Biochemist: The target is a DNA-binding protein from Bacteria candidate phyla, possibly a single domain of it: MKPPRHAVRSLAPRILVAAALMVLSGCQGATPIKTLLDNPGQFDGKTVRIAGNVTSSVGVFGTGAYQVDDGTGTLIVVSKEGGAPREGAQVAVKGVFRAAFTFKTETAAVLLESERTTR

The starting nanobody, numbered sequentially along its chain, is: QVQLQESGGGLVQAGGSLRLSCKASGITLSRYNTTWYRQAPGKERELVALIWSNGNTFTVDSVKGRFTISRDNVQNTVYLEMNNLKPEDTAVYYCNAQRRRTDEDYWGQGTQVTVSS

In silico complex, binder last:
Amino acid sequence: MKPPRHAVRSLAPRILVAAALMVLSGCQGATPIKTLLDNPGQFDGKTVRIAGNVTSSVGVFGTGAYQVDDGTGTLIVVSKEGGAPREGAQVAVKGVFRAAFTFKTETAAVLLESERTTR
Amino acid sequence: QVQLQESGGGLVQAGGSLRLSCKASGITLSRYNTTWYRQAPGKERELVALIWSNGNTFTVDSVKGRFTISRDNVQNTVYLEMNNLKPEDTAVYYCNAQRRRTDEDYWGQGTQVTVSS
């Protein structure tokens, strides 16, 4: 009845609550965007987590890009398959951080999304 | 009526340069997020570069340092300057303007870029 998937979690209520609290708190596993932008060499190529509000987004054919503002800074997130969340959504995002390049480009630092939770 | 018209495509030798233009009518591009996508034969359409309504830009890693997106608000045109072109850049390039708050999504018909080796 209530899907067999949840049944694999005999300790799931506790684990699920702990995971939900981590997601709802957002900040316990999340790195502030300012920290990433202030330390680009340290985080370039590393998997990180951020959490914040989506301030702008574009998306088509399952791909998309969106900006996340966590109160300390903003970071562009690129999604290849999950599309982009709506503007105004609260998200927690896991992905690979790529530092900004200073060559003639205007490209800011970016997070290449691997997982997203939207509220 | 809203129209996005791409131009500037063509045939170019590897290492060459092209500038694509996306001229809009019926909307003011500075109020939209504008994106260049490309689609090579037999492949899925992929994001290449975008310029947000506020003017901030992004380009994907595969073209970073070679492609630059910009917007001219007087001409209501978004550009993609493409330098050091490679055969892998061969594709139809599409301009897209979105404002998701209002569910607006506009596409041009595309312009062909062919880079010969």

Structural biologist: All the structures and binding effects we discuss are computed predictions, not measurements.

Biochemist: So if I introduce W52F/F58W/Q98F, does predicted binding go down?

Structural biologist: Yes, it drops, and no reliable pose emerges. In the starting binder's CDR2, Trp52 lies against the target's Ser56, Ser57, Ala65, Tyr66 and Gln67, while Phe58 covers its Ile76, Val78 and Val110. Gln98 in CDR3 hydrogen-bonds to the target's Gly59 backbone. With all three changed, I can't single out a cause.

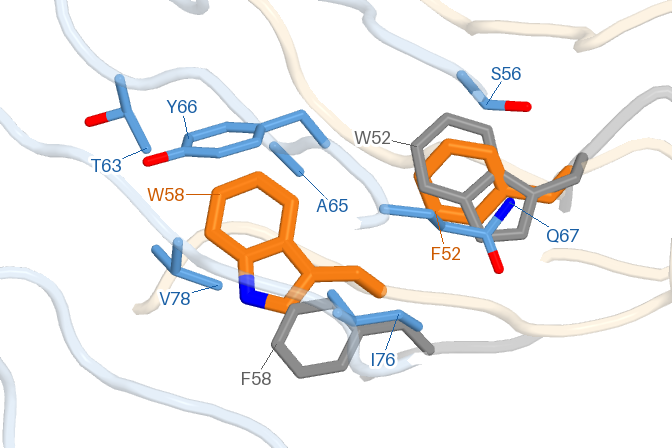
W52F/F58W near target Ser56, Ala65, Gln67, Ile76 and Val78, with old side chains gray, new ones orange and target residues blue. The close-ups each come from a single predicted structure, whose polar contacts are dashed; only those that persist from model to model count as bonds in the text.

Biochemist: Does T35S/L50M/T57S confer improved recognition in the prediction?

Structural biologist: No, predicted recognition worsens, and the placement is uncertain. Binder Thr35 and Leu50 only graze target Val58, and Thr57 brushes target Ile76 and Glu106. Such light contacts don't explain the loss.

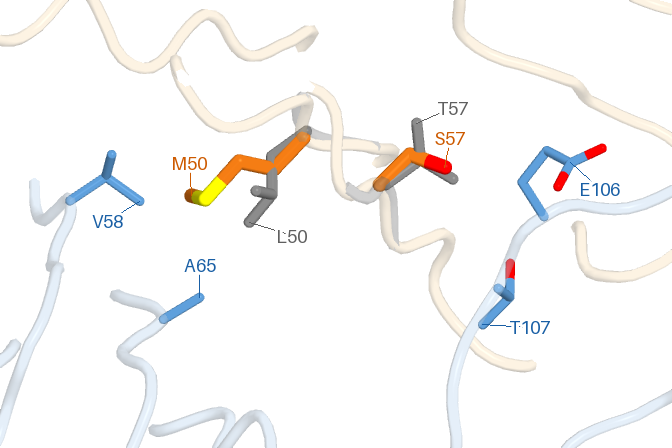
L50M/T57S, overlaid on the earlier pose, near target Val58, Ala65, Glu106 and Thr107.

Biochemist: Could you tell me whether L50F/W52R/T57V improves predicted affinity?

Structural biologist: No, predicted affinity drops, with no dependable pose. Arginine puts a flexible, charged chain where the binder's Trp52 ring meets uncharged target residues. That may be a poor match, though the other edits could contribute.

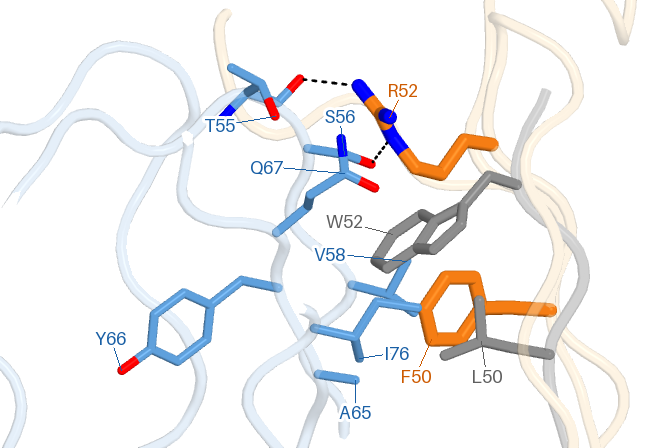
W52R/L50F near target Ser56, Val58, Ala65, Tyr66 and Gln67.

Biochemist: Evaluate the effect of W52F/N54D/T57I on modelled affinity.

Structural biologist: Modelled affinity increases greatly, making this the running best. Binder Phe52 keeps most of tryptophan's partners, trading target Ser57 for Ile76. Asp54 hydrogen-bonds to target Gln67, which Asn54 only brushed, and Ile57 remains in light contact. The binder's unchanged Leu50 now rests on target Val58, and its Asn56 also bonds to Gln67. The smaller ring may let CDR2 settle better, but no edit is isolated, and W52F also featured in the first round's loss.

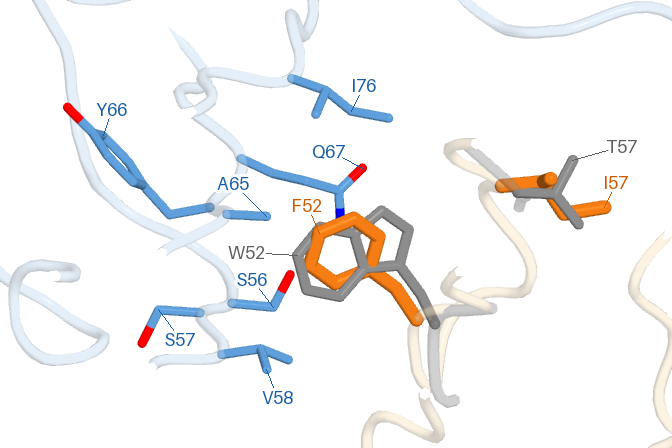
W52F/T57I near target Ser56, Ala65, Tyr66, Gln67 and Ile76.

Biochemist: If I add N56M to that, does predicted binding go down?

Structural biologist: No, it goes up, so Met56 joins the running best. The binder exchanges a hydrogen bond to target Gln67 for nonpolar contact with Ile76, which suits methionine. New hydrogen bonds link the binder's Ile57 backbone to target Thr107 and Ala108, and its Thr59 backbone to Thr107. These gains apparently outweigh losing binder Arg100's packing on target Ala84 and Arg101's salt bridge to target Glu87.

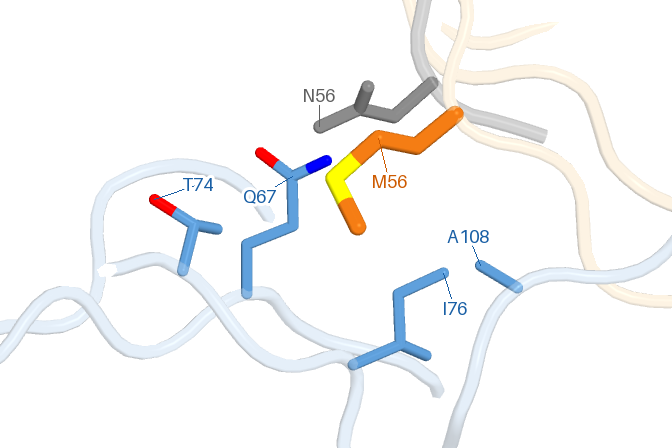
N56M near target Gln67, Thr74, Ile76 and Ala108.

Biochemist: Does M56S/F58S/R100L improve predicted recognition?

Structural biologist: No, predicted recognition worsens sharply, without a credible pose. Small polar serines replace the binder's Met56 and Phe58, which cover the target's Ile76, Val78 and Val110. Leucine's side chain also cannot make Arg100's hydrogen bonds to target Ser57 and the Ala84 backbone. Any of these losses could matter.

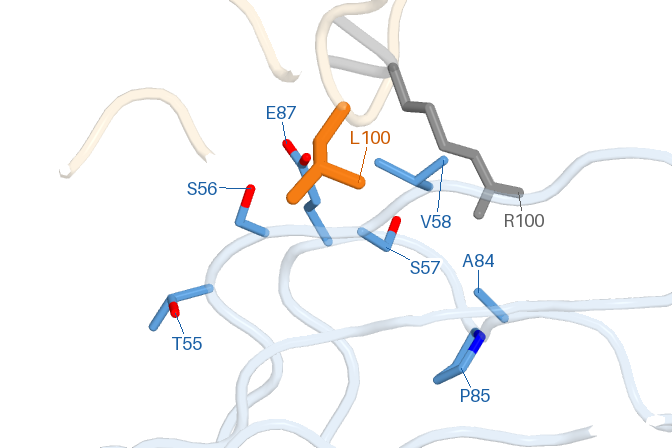
R100L, overlaid on the earlier pose, near target Ser57, Ala84 and Pro85.

Biochemist: I'd like to know whether N33S/F52A/I57M improves computed affinity.

Structural biologist: No, computed affinity falls steeply, and the binder can't be placed reliably. Its Asn33, in CDR1, hydrogen-bonds to target Ser56 and the Ser57 backbone, which serine may be too short to reach. Alanine removes the Phe52 ring. Ile57 bonds through its backbone, so methionine's effect is harder to judge.

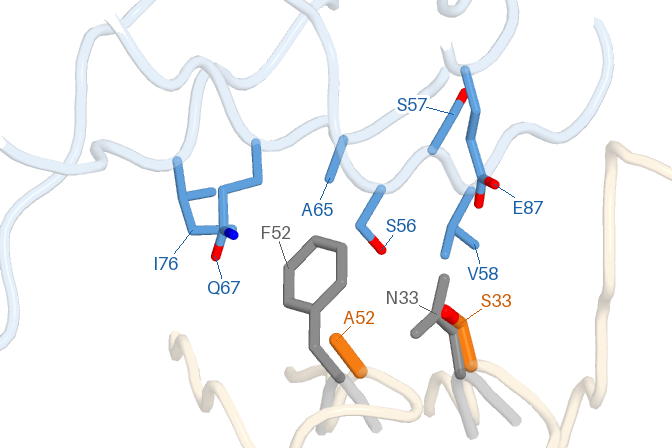
F52A/N33S near target Ser56, Ser57, Val58, Ala65 and Gln67.

Biochemist: Assess the effect of L50N/F52M/F58D on predicted affinity.

Structural biologist: Predicted affinity decreases greatly, with no trustworthy pose. Binder Leu50 and Phe58 both sit on target valines, where a polar amide and a charged carboxylate would probably be costly to bury. Methionine at 52 stays hydrophobic but lacks the flat ring.

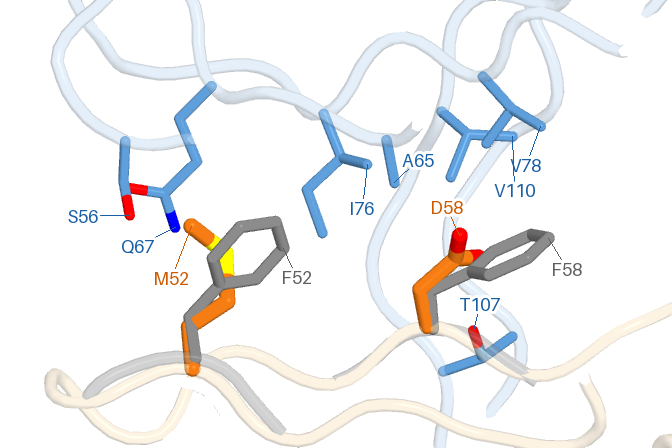
F52M/F58D, overlaid on the earlier pose, near target Ala65, Gln67, Ile76, Val78 and Val110.

Biochemist: With F52H alone, does modelled binding go down?

Structural biologist: Yes, it drops a long way, and the pose becomes uncertain. Histidine keeps a ring, but a smaller, more polar one. Since this edit stands alone, I infer that the target pocket around Ala65, Tyr66 and Ile76 favors phenylalanine's larger nonpolar face.

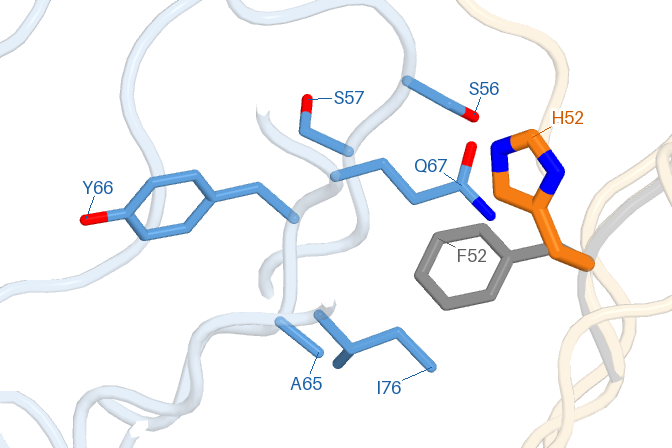
F52H, overlaid on the earlier pose, near target Ser56, Ala65, Tyr66, Gln67 and Ile76.

Biochemist: Is F52V/I57L/F58V predicted to improve recognition?

Structural biologist: No, predicted recognition is much worse, with no convincing placement. All three positions stay hydrophobic, but short valines replace both binder rings. They may not span the target surface from Ala65 to Val110, although I57L's share is unknown.

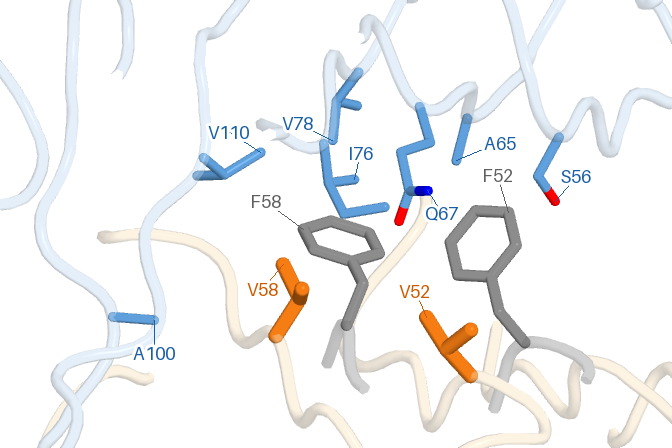
F52V/F58V near target Ala65, Gln67, Ile76, Val78 and Val110.

Biochemist: Can you tell me whether R101K improves predicted affinity?

Structural biologist: No, predicted affinity is about steady, and the running best keeps Arg101. Either positive side chain in the binder's CDR3 only skims target Glu87, so little seems at stake. A new hydrogen bond from the binder's Thr59 backbone to target Arg98 brings no evident benefit.

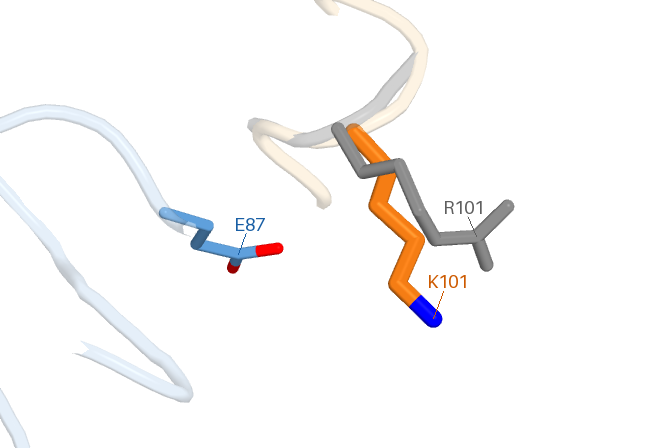
R101K near target Glu87.

Biochemist: Evaluate N33Q for its effect on computed affinity.

Structural biologist: Computed affinity decreases sharply, and no reliable pose remains. Binder Asn33 hydrogen-bonds to target Ser56 and the Ser57 backbone while resting against Val58. Glutamine offers the same amide one carbon farther out, so this position probably depends on exact reach.

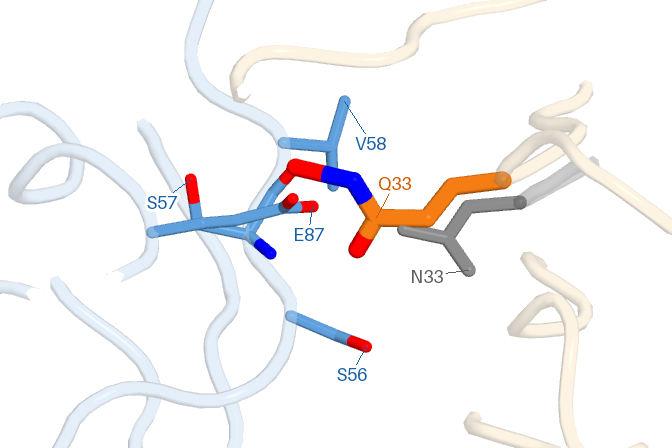
N33Q near target Ser56, Ser57 and Val58.

Biochemist: So if I introduce L50Q/F58W/R101K, does predicted binding go down?

Structural biologist: Yes, it drops heavily, leaving the placement unresolved. R101K was neutral alone, which points toward the other two edits. Gln50 would bring a polar group to target Val58, and Trp58 may be too bulky over target Val78 and Val110.

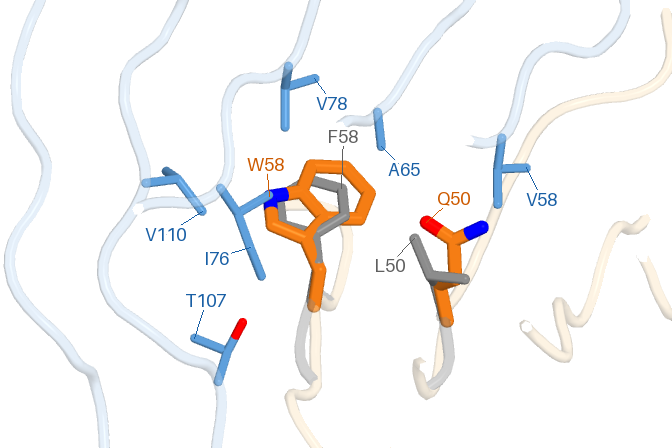
F58W/L50Q, overlaid on the earlier pose, near target Val58, Ile76, Val78 and Val110.

Biochemist: Does F58R confer improved recognition in the model?

Structural biologist: No, modelled recognition worsens greatly. Binder Arg58 retains phenylalanine's contact with target Val78 but loses Val110, and its positive charge approaches target Arg98. The binder's Ile57 and Thr59 backbones also lose their hydrogen bonds to target Thr107. Repulsion and poorer packing probably outweigh the restored salt bridge from binder Arg101 to target Glu87.

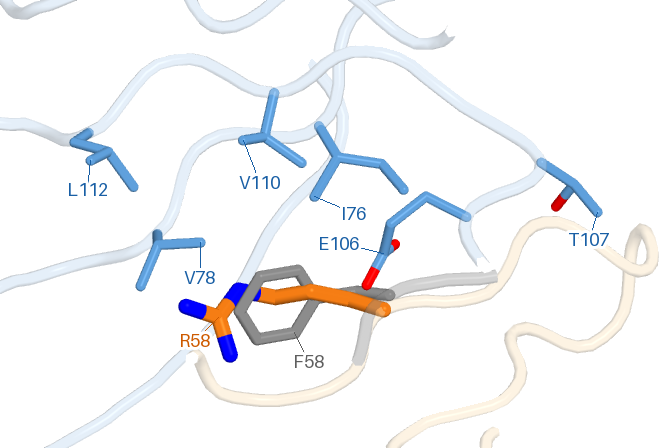
F58R near target Ile76, Val78, Thr107 and Val110.

Biochemist: Tell me whether M56V/F58A/R100A improves predicted affinity.

Structural biologist: No, predicted affinity drops substantially, with no dependable pose. Each binder side chain shrinks. Valine may fall short of target Ile76, Ala58 offers little to target Val78 and Val110, and Ala100 cannot make arginine's side-chain hydrogen bonds. Their separate costs are unknown.

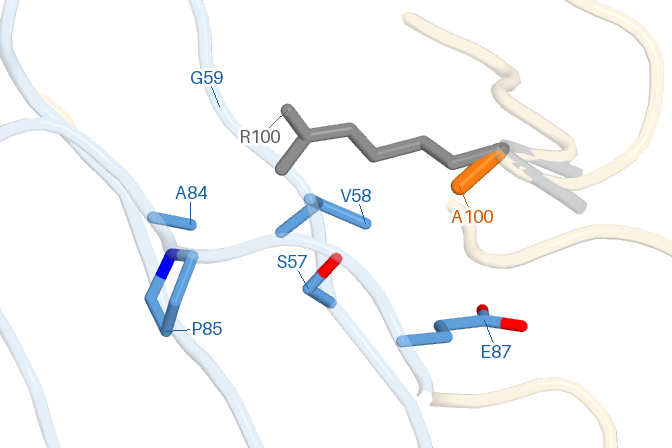
R100A near target Ser57, Ala84 and Pro85.

Biochemist: What is the effect of F58Y/T59V/Q98S on modelled affinity?

Structural biologist: Modelled affinity increases, and this becomes the running best. Binder Tyr58 keeps a ring on target Val78 and Val110. Val59 preserves the backbone bond to target Thr107 and adds packing against it, plausibly helped by a methyl replacing threonine's hydroxyl. Binder Arg100 gains a bond to the target's Pro85 backbone.

There are losses too. Binder Ser98 gives up glutamine's bond to target Gly59 and only grazes Val58. The framework's Tyr37, Arg45 and Lys64 stop packing on target Val60, Phe61 and Thr107, respectively. No single edit can take credit for the net gain.

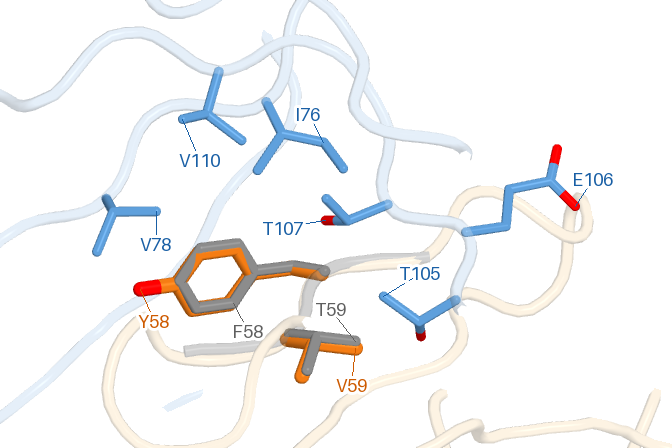
F58Y/T59V near target Val78, Thr107 and Val110.

Biochemist: If I then introduce D54A/I57T/Y58F, does predicted binding go down?

Structural biologist: Yes, it drops markedly, and the pose is unreliable. Alanine cannot make binder Asp54's hydrogen bond to target Gln67, and threonine might unsettle the backbone bonds from position 57 to target Thr107 and Ala108. Phe58 served in earlier running bests, so I suspect the other two edits more, though neither is isolated.

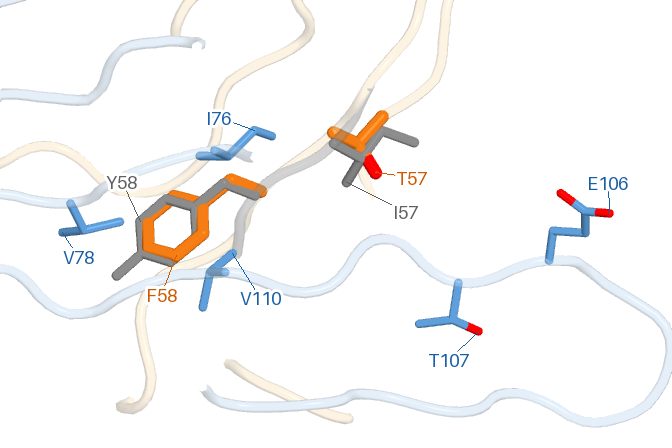
Y58F/I57T near target Ile76, Val78, Thr107 and Val110.

Biochemist: Which design comes out best overall?

Structural biologist: The one carrying W52F/N54D/N56M/T57I/F58Y/T59V/Q98S. It is predicted to bind far better than the starting nanobody, with a confidently modelled interface.

Its sequence is: QVQLQESGGGLVQAGGSLRLSCKASGITLSRYNTTWYRQAPGKERELVALIFSDGMIYVVDSVKGRFTISRDNVQNTVYLEMNNLKPEDTAVYYCNASRRRTDEDYWGQGTQVTVSS

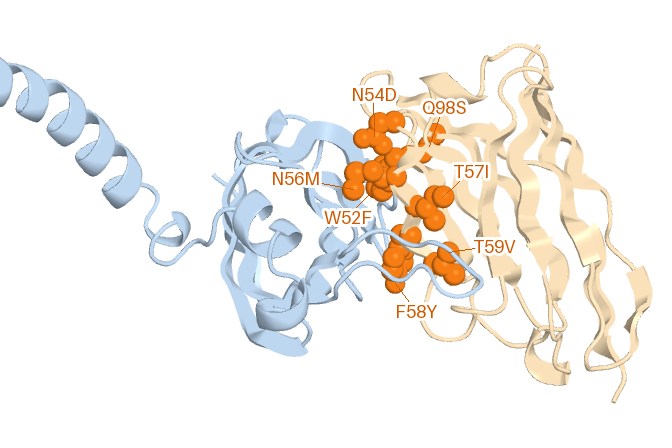
The whole final complex, with the target pale blue, the binder pale orange and side chains that differ from the start as orange spheres.

Biochemist: What does this target want from a binder?

Structural biologist: The predictions favor a largely hydrophobic CDR2 laid across the target's strands. Binder Phe52 fills the pocket at target Ser56, Ala65, Tyr66, Gln67 and Ile76. Phenylalanine or tyrosine at 58 covers target Val78 and Val110, with Met56 on target Ile76 and Leu50 on target Val58. Beside them, the binder's Ile57 and Val59 backbones hydrogen-bond to the target loop carrying Thr107 and Ala108.

Polar contacts surround that core. Binder Asn33 meets target Ser56, Asp54 meets target Gln67, and framework Asp61 forms a salt bridge with target Arg98. Binder Arg100 reaches target Ser57 and the Ala84 and Pro85 backbones. Arg101 pairs with target Glu87 in the final model, though lysine was tolerated there earlier.

Single edits give the clearest predicted warnings: avoid lengthening binder Asn33 to glutamine, putting histidine at 52, or placing arginine at 58 near the target's Arg98. Combined edits also argue, less directly, against shrinking either ring, putting tryptophan at 58, making position 50 polar, or removing Arg100.